A binder for this Dabb family protein from Cytophagales faces a chemically mixed surface. Aromatic and aliphatic side chains lie among charged and polar ones, so nonpolar surface has to be covered without stranding polar groups away from water or from a partner.

Target sequence: MKSRRKFLNRLILALPLSYLPFVGTAQLKAKSRMIHQVFFWLNDDTSFEEFKAATKKLGSIGSVKEFKMGTPAPTEARDVVDSSYDLALNMVFDSLEDQNAYQVDPIHLKFIEQHADKWKEVKVYDFVLE

Starting minibinder, 77 residues: QLSPAEQAALAALQENLAKLRESGINISEEEYLKIFAYFFENPEEEVEEDEDLSDEQFARRVKAAMERAERVIKARQ

Structure prediction before any mutation:
Amino acid sequence: MKSRRKFLNRLILALPLSYLPFVGTAQLKAKSRMIHQVFFWLNDDTSFEEFKAATKKLGSIGSVKEFKMGTPAPTEARDVVDSSYDLALNMVFDSLEDQNAYQVDPIHLKFIEQHADKWKEVKVYDFVLE
Amino acid sequence: QLSPAEQAALAALQENLAKLRESGINISEEEYLKIFAYFFENPEEEVEEDEDLSDEQFARRVKAAMERAERVIKARQ
Repeated sequence: MKSRRKFLNRLILALPLSYLPFVGTAQLKAKSRMIHQVFFWLNDDTSFEEFKAATKKLGSIGSVKEFKMGTPAPTEARDVVDSSYDLALNMVFDSLEDQNAYQVDPIHLKFIEQHADKWKEVKVYDFVLE
Repeated sequence: QLSPAEQAALAALQENLAKLRESGINISEEEYLKIFAYFFENPEEEVEEDEDLSDEQFARRVKAAMERAERVIKARQ
């Protein structure tokens, strides 16, 4: 029996046109690629290696053009340098649409559901490449 | 045509989206519904796919998926 499929199909059809505009590429166009940077501060009891391994799976999401992970670089200390985070991600998307697809991707949703209680703070910087 | 249980579910989803937006979360209806749909299709408790859900089972499944969706949406802020 497929009653849940029927409900979801009706839910999709119930999306109102007030969600406009969504006319393909005419609606919105990121002029260039964008970067999605994420910085995690982990709880004291979080295993860094386990969290890093779980986070690495985000790179397999199809809309992610490039995925890199890192830790604070051992550069000279300066007031403008925040080296207090534990893990950094740098992701490239070809468009805002690809970033939106990443946000709802099952791998990303599962990651958040399983691991969001493991960080005490997260910061995100989204910027368009010029 | 939506059943009364389905109509109640849709109203609950719309109310939940409105409350999320009032709290300052910027999320589209399409994105919200996609996240809800994922959790609705993938319940935490293993349930053998069998016949129709009762109205009560359906309502519980909707509520559980909404709660999971809400937690995930808030956590990615």

In the starting model, binder helices 1 and 2 cover F7, L8 and L11 on the target's arginine-rich N-terminal helix. Binder helices 2 and 3 also meet a second helical stretch of the target, from Q103 to E113. All structures are computed, as is every judgment that a mutation strengthens, weakens or maintains binding; nothing is measured. Each design is made from the best one so far, called the incumbent, and is compared with it.

## Design 1: E49T

The loop mutation E49T ranks level with the starting design, which remains the incumbent. The glutamate only grazes target R4, and the shorter, neutral threonine finds no lasting partner. Nearby opposite charges can attract, but this loose pairing appears to contribute little.

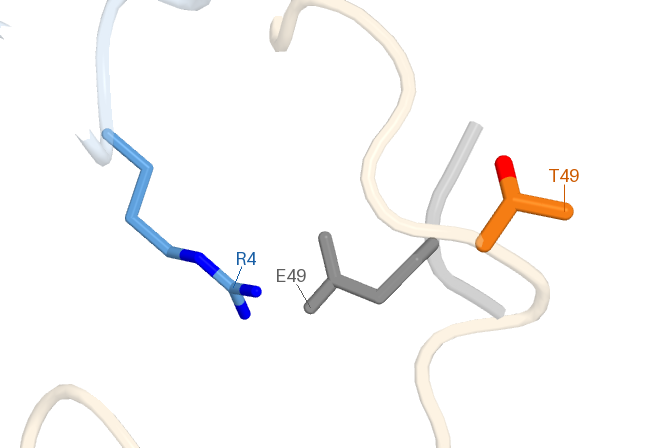
E49T beside target R4, with the old side chain in gray, the new one in orange and the target residue in blue. In every panel, a dashed line is a polar contact in that particular model; the text goes by what most predictions agree on, which may be fewer bonds.

## Design 2: Q77I

Q77I, at the binder's C-terminus, is predicted to stabilize the complex and is carried forward. The glutamine has no persistent contact, whereas isoleucine settles among target V38, F40, H108, F111, W119 and V122. Its backbone also forms hydrogen bonds to target Q103 and H108. Nearby, binder V72 gains contact with target L109, and binder R76 loses its hydrogen bond to the Q103 backbone. The likely source of the gain is burial of a branched hydrocarbon in a largely nonpolar pocket, which offers a glutamine amide little in return for shedding water.

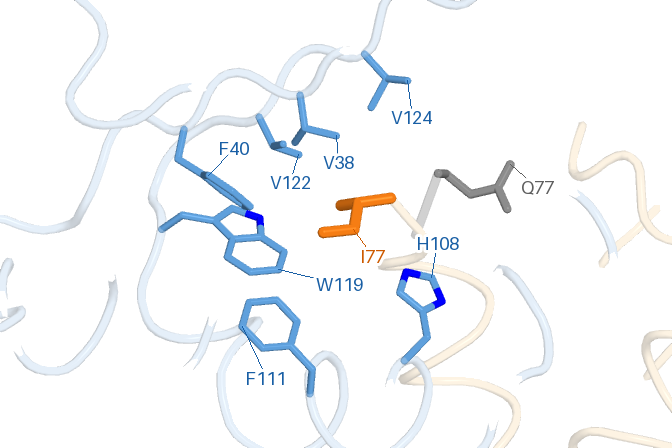
Q77I among target V38, F40, H108, F111, W119, V122 and V124, with the old binder superimposed on the new pose.

## Design 3: R68K

With R68K in helix 3, the design ranks far lower and is discarded. Both side chains form a salt bridge to target E113, so retaining the charge is not enough. Binder R76 loses contact with target I112, and the I77 backbone loses its hydrogen bond to target H108. Arginine's longer reach and planar guanidinium group may support a geometry that lysine cannot, although the contacts only partly explain so large a drop.

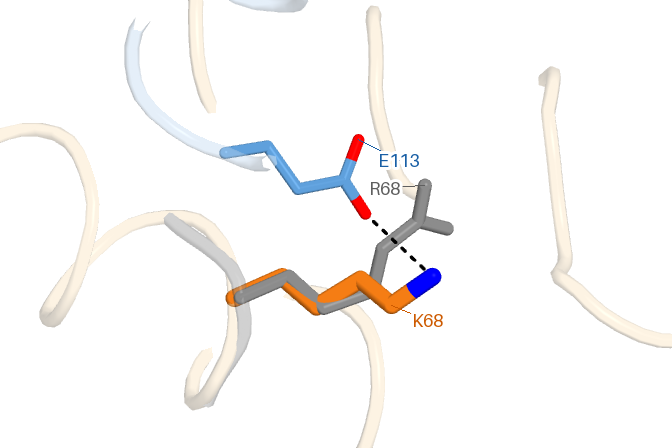
R68K shown with target E113.

## Design 4: L2R

L2R, in the N-terminal loop, leaves the ranking essentially unchanged and is not kept. Leucine rests against target R10, while arginine only brushes R10 and A14. Binder L10 gains contact with target L11. The new positive charge carries no evident penalty beside R10, perhaps because a side chain so near the terminus can stay solvated.

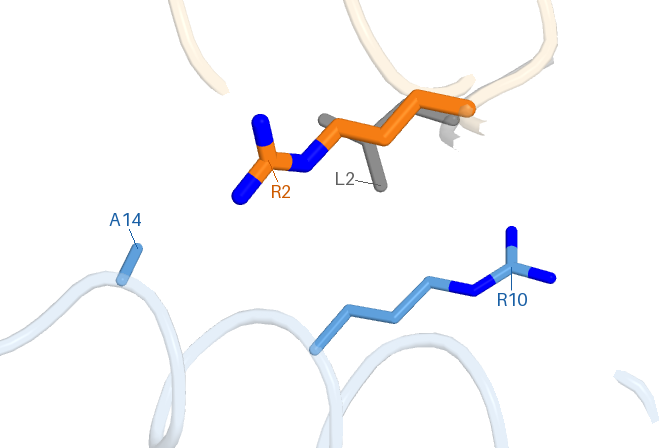
L2R shown with target R10 and A14.

## Design 5: E30M

The helix 2 mutation E30M is predicted to be neutral, and the incumbent stands. Glutamate lies at the fringe of target L15 and Y19, and methionine makes fuller contact with L15. The two nonpolar side chains are chemically compatible, but their contact may be too exposed to add much.

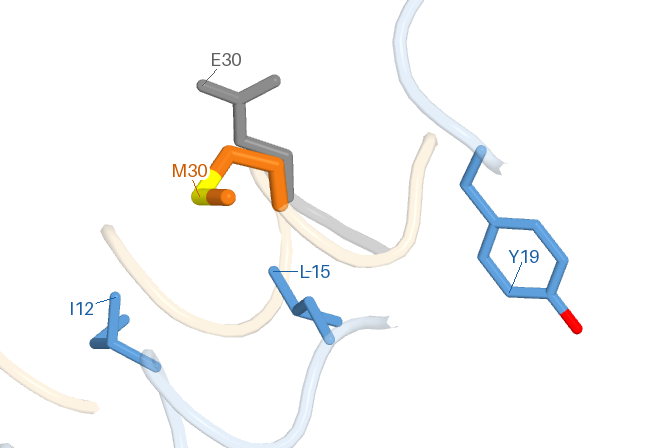
E30M near target I12, L15 and Y19.

## Design 6: A37S

A37S, also in helix 2, ranks alongside the incumbent and is set aside. Serine turns alanine's marginal contact with target L8 into a closer one, while target I112 exchanges binder R76 for I77 as a partner. There seems to be room for a hydroxyl, though a leucine side chain offers it no hydrogen bond.

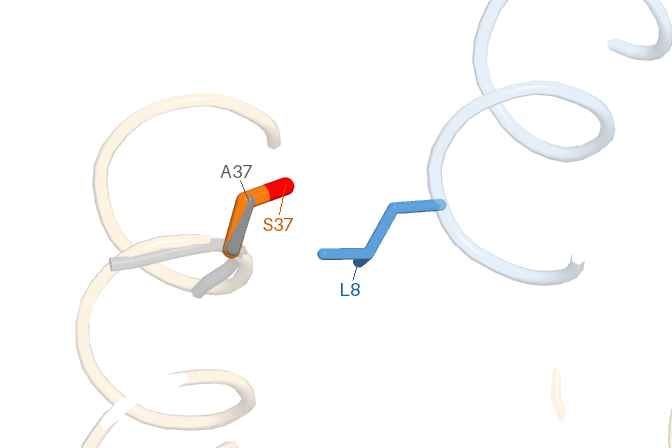
A37S beside target L8.

## Design 7: R68Q

R68Q is predicted to destabilize the complex strongly and is rejected. A neutral hydrogen bond replaces the salt bridge from helix 3 to target E113, and binder R76 again leaves target I112. A new hydrogen bond from binder E30 to target Y19 does not compensate. Taken with the lysine result, this suggests that the position depends on both the charge and the shape of arginine.

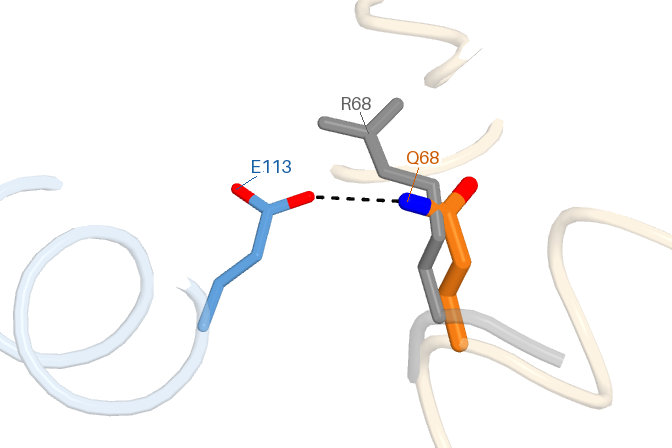
R68Q shown with target E113.

## Design 8: L53I

The ranking holds steady with the loop mutation L53I, which is not retained. Leucine has no consistent contact with the target, and isoleucine only skims target S3. Moving a side-chain branch so far out on the periphery probably changes little of the buried surface.

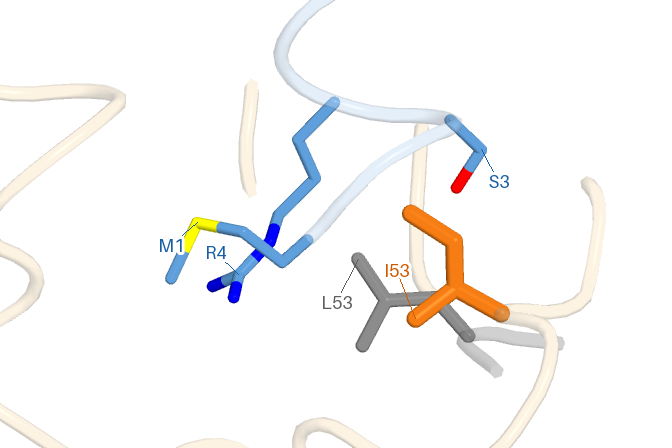
L53I near target M1, S3 and R4.

## Design 9: F39N

F39N, in helix 2, ranks far below the incumbent and is dropped. Phenylalanine lies against target E113, but the asparagine variant cannot be placed reliably, so its contacts are unknown. The ring may cover the aliphatic part of the glutamate or brace the binder's own helices, and a small polar amide would do either poorly.

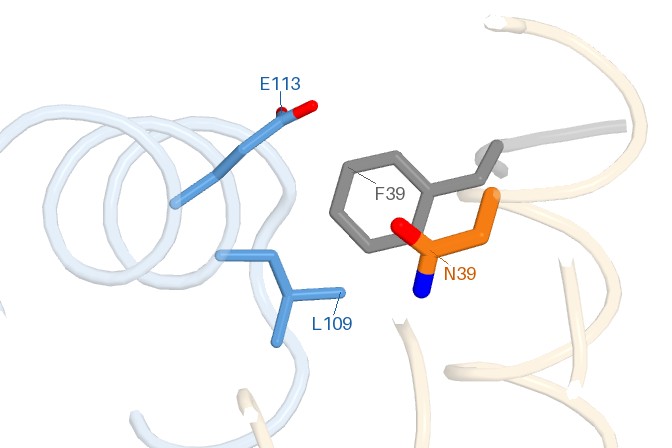
F39N shown with target L109 and E113.

## Design 10: L13V

Predicted stability is about the same with L13V in helix 1, so leucine stays. Leucine contacts target F7 and L11, which the shorter valine scarcely reaches. Target R10 also loses its hydrogen bond to the binder's Q1 backbone and its salt bridge to binder E6. Tolerance of these losses suggests that this end of the binder bears little of the load.

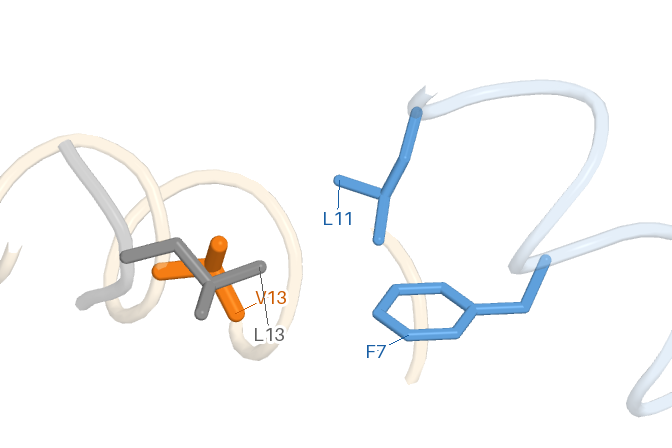
L13V beside target F7 and L11.

## Design 11: F58L

F58L, in binder helix 3, ties with the incumbent and does not replace it. Leucine preserves the contact with target F7, so an aromatic ring seems unnecessary here. Helix 2 adjusts its contacts: F36 and A37 gain target L8, E41 gains target R4, and L33 loses target L11.

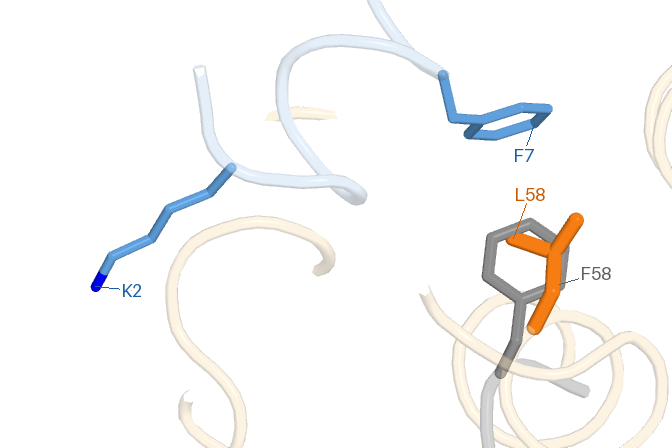
F58L shown with target K2 and F7.

## Design 12: E29A

Truncating a helix 2 side chain with E29A has no appreciable effect on rank, and the mutation is not adopted. Glutamate lies against target L15 and P16, while alanine makes no sustained contact. Target I112 again passes from binder R76 to I77. A charged side chain resting on nonpolar residues plausibly has little to lose.

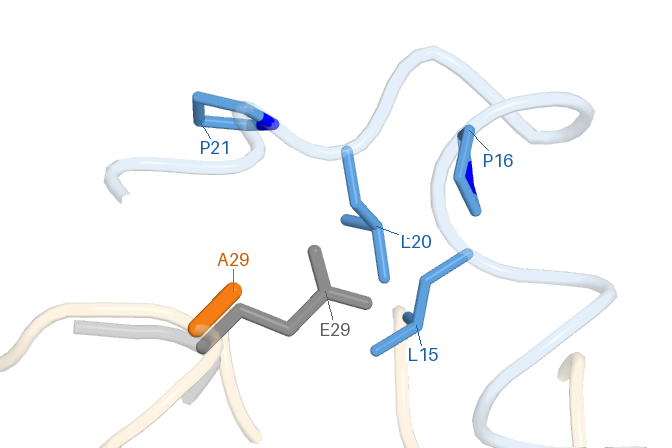
E29A near target L15, P16, L20 and P21.

## Design 13: F40Y

F40Y, in binder helix 2, is predicted neither to stabilize nor to destabilize the complex and is left out. Phenylalanine touches target R4, F7 and L8, of which tyrosine keeps only F7. Binder A37 gains target L8, L33 loses target L11, and R61 no longer sits close to the like-charged target R4. Reduced repulsion may offset reduced packing, but the two effects cannot be separated here.

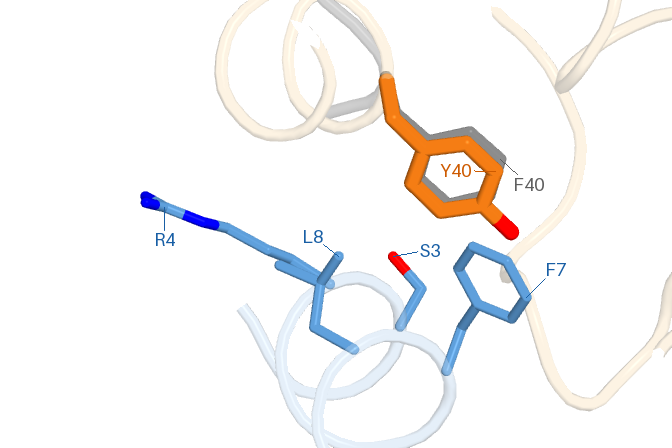
Binder F40Y among target S3, R4, F7 and L8.

## Design 14: V72D

The helix 3 mutation V72D ranks lower, and valine is retained. Valine fits against target L109, I112 and E113. Aspartate still contacts L109 and I112 and adds a hydrogen bond to the E113 backbone. That bond probably fails to repay the cost of desolvating a carboxylate between aliphatic side chains and close to another acid.

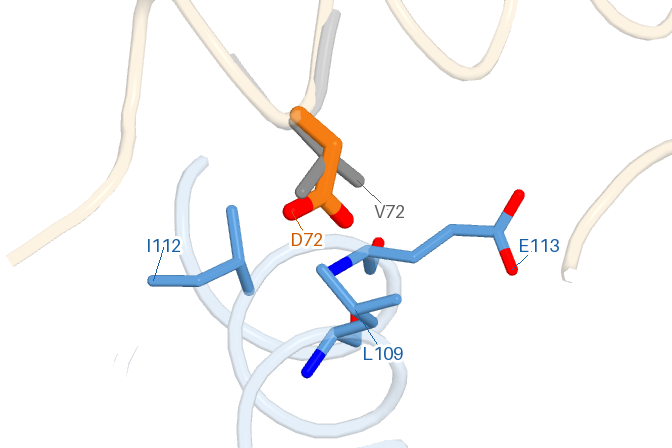
V72D beside target L109, I112 and E113.

## Design 15: E30F

E30F ranks on a par with the incumbent and is not taken forward. The ring lies against target Y19, which glutamate only grazes. Elsewhere in helix 2, K34 reaches target V104 and E41 forms a salt bridge with target R4. As with methionine, extra nonpolar contact at this position brings no predicted benefit.

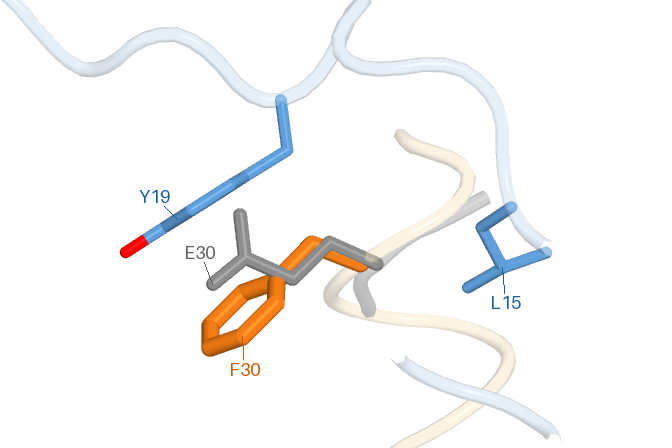
E30F shown with target L15 and Y19.

## Design 16: R76L

R76L, in the C-terminal loop, ranks higher and joins Q77I in the new incumbent. Arginine contacts target I112, whereas leucine lies against target H108, and binder I77 takes up the contact with I112. A compact nonpolar side chain may cover the histidine ring well while letting its neighbor sit more favorably in the pocket. The I112 exchange alone is an unlikely explanation, since it also occurs in designs that do not improve.

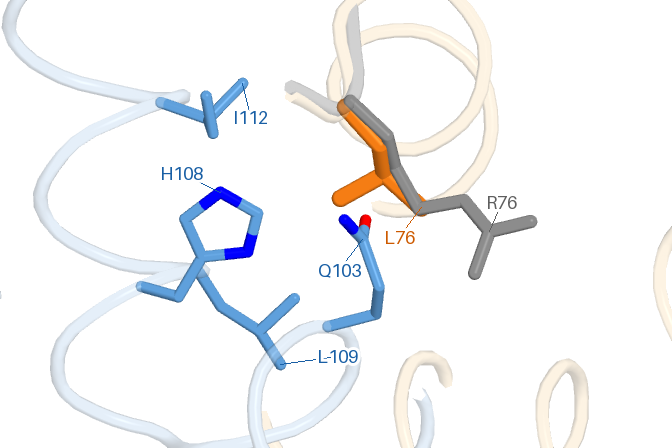
R76L among target Q103, H108, L109 and I112.

## Design 17: R68E

The charge reversal R68E is predicted to destabilize the complex severely, so the incumbent keeps its arginine. The salt bridge to target E113 gives way to two carboxylates in close proximity, presumably turning attraction into repulsion. Because lysine and glutamine also fare badly, loss of the arginine itself may account for much of the effect.

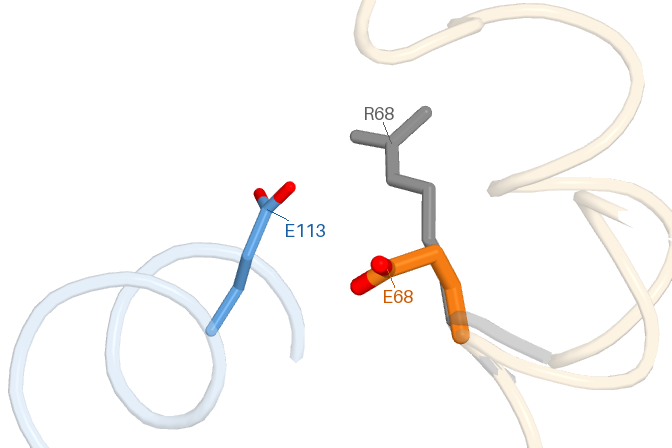
R68E shown with target E113.

## Design 18: E31N

E31N, in helix 2, is predicted to stabilize the complex and is added to the incumbent. Asparagine preserves the contact with target V104 and gains a hydrogen bond to target N100. The shorter, neutral amide seems suited to this mixed patch, where it can meet a polar partner without holding a charge against valine.

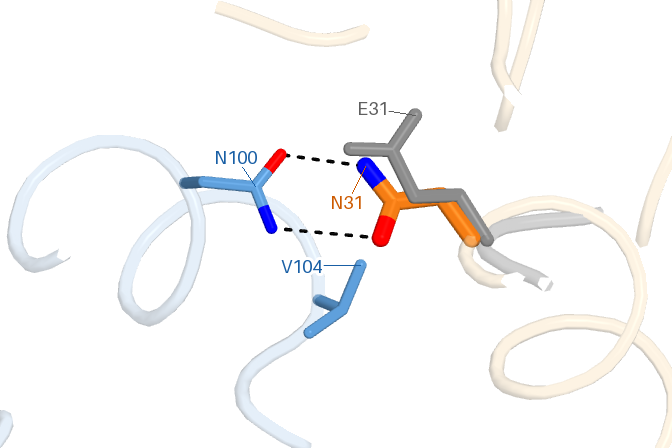
E31N beside target N100 and V104.

## Design 19: E6R

With E6R in helix 1, the rank is effectively unchanged and the incumbent remains. Glutamate contacts target F7 and forms a salt bridge with target R10, while arginine holds no stable contact. The pose shifts: binder L2, A9 and L13 lose target R10, F7 and L11, respectively, and binder K34 gains target V104. This again suggests that the helix 1 contacts contribute little.

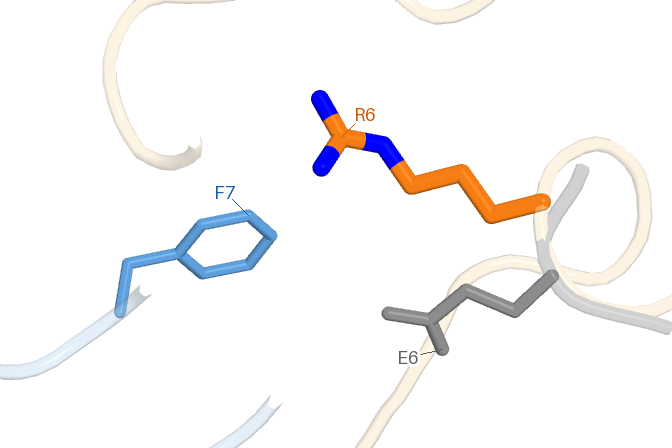
E6R near target F7, with the old binder superimposed on the new pose.

## The final design and what the target favors

The best design combines E31N/R76L/Q77I. It ranks far higher than the starting design, and its interface is predicted with confidence.

Final sequence: QLSPAEQAALAALQENLAKLRESGINISEENYLKIFAYFFENPEEEVEEDEDLSDEQFARRVKAAMERAERVIKALI

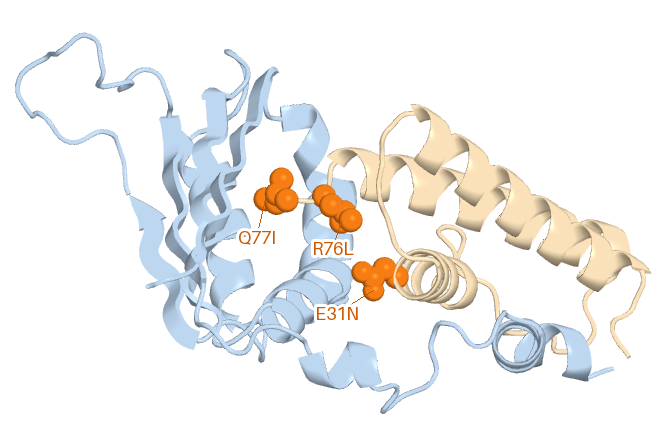
The whole final complex, with the target in pale blue, the binder in pale orange and the side chains changed by E31N/R76L/Q77I as orange spheres.

The predictions favor a nonpolar C-terminal anchor. In the final model, binder I77 occupies the pocket formed by target V38, F40, H108, I112, W119 and V122, with its backbone hydrogen-bonded to target H36 and Q103. Beside it, leucine is preferred to arginine at position 76, where it covers target H108.

Along the target's N100 to E113 stretch, the favored binder residues are a neutral amide at 31 to pair with N100, phenylalanine at 39 against E113, arginine at 68 for the salt bridge to E113, and a nonpolar side chain such as valine at 72 against L109 and I112. The predictions argue against replacing R68, even with lysine, against a small polar residue at 39, and against an acid at 72.

Binder positions facing the target's N-terminal region, including 2, 6, 13, 29, 30, 37, 40 and 58, accept the substitutions tried without clear gain or loss, so adding contacts there is not in itself rewarded. Predicted binding benefits most from filling the hydrophobic pocket and matching the polar groups on the adjoining helical stretch while keeping the R68 salt bridge intact.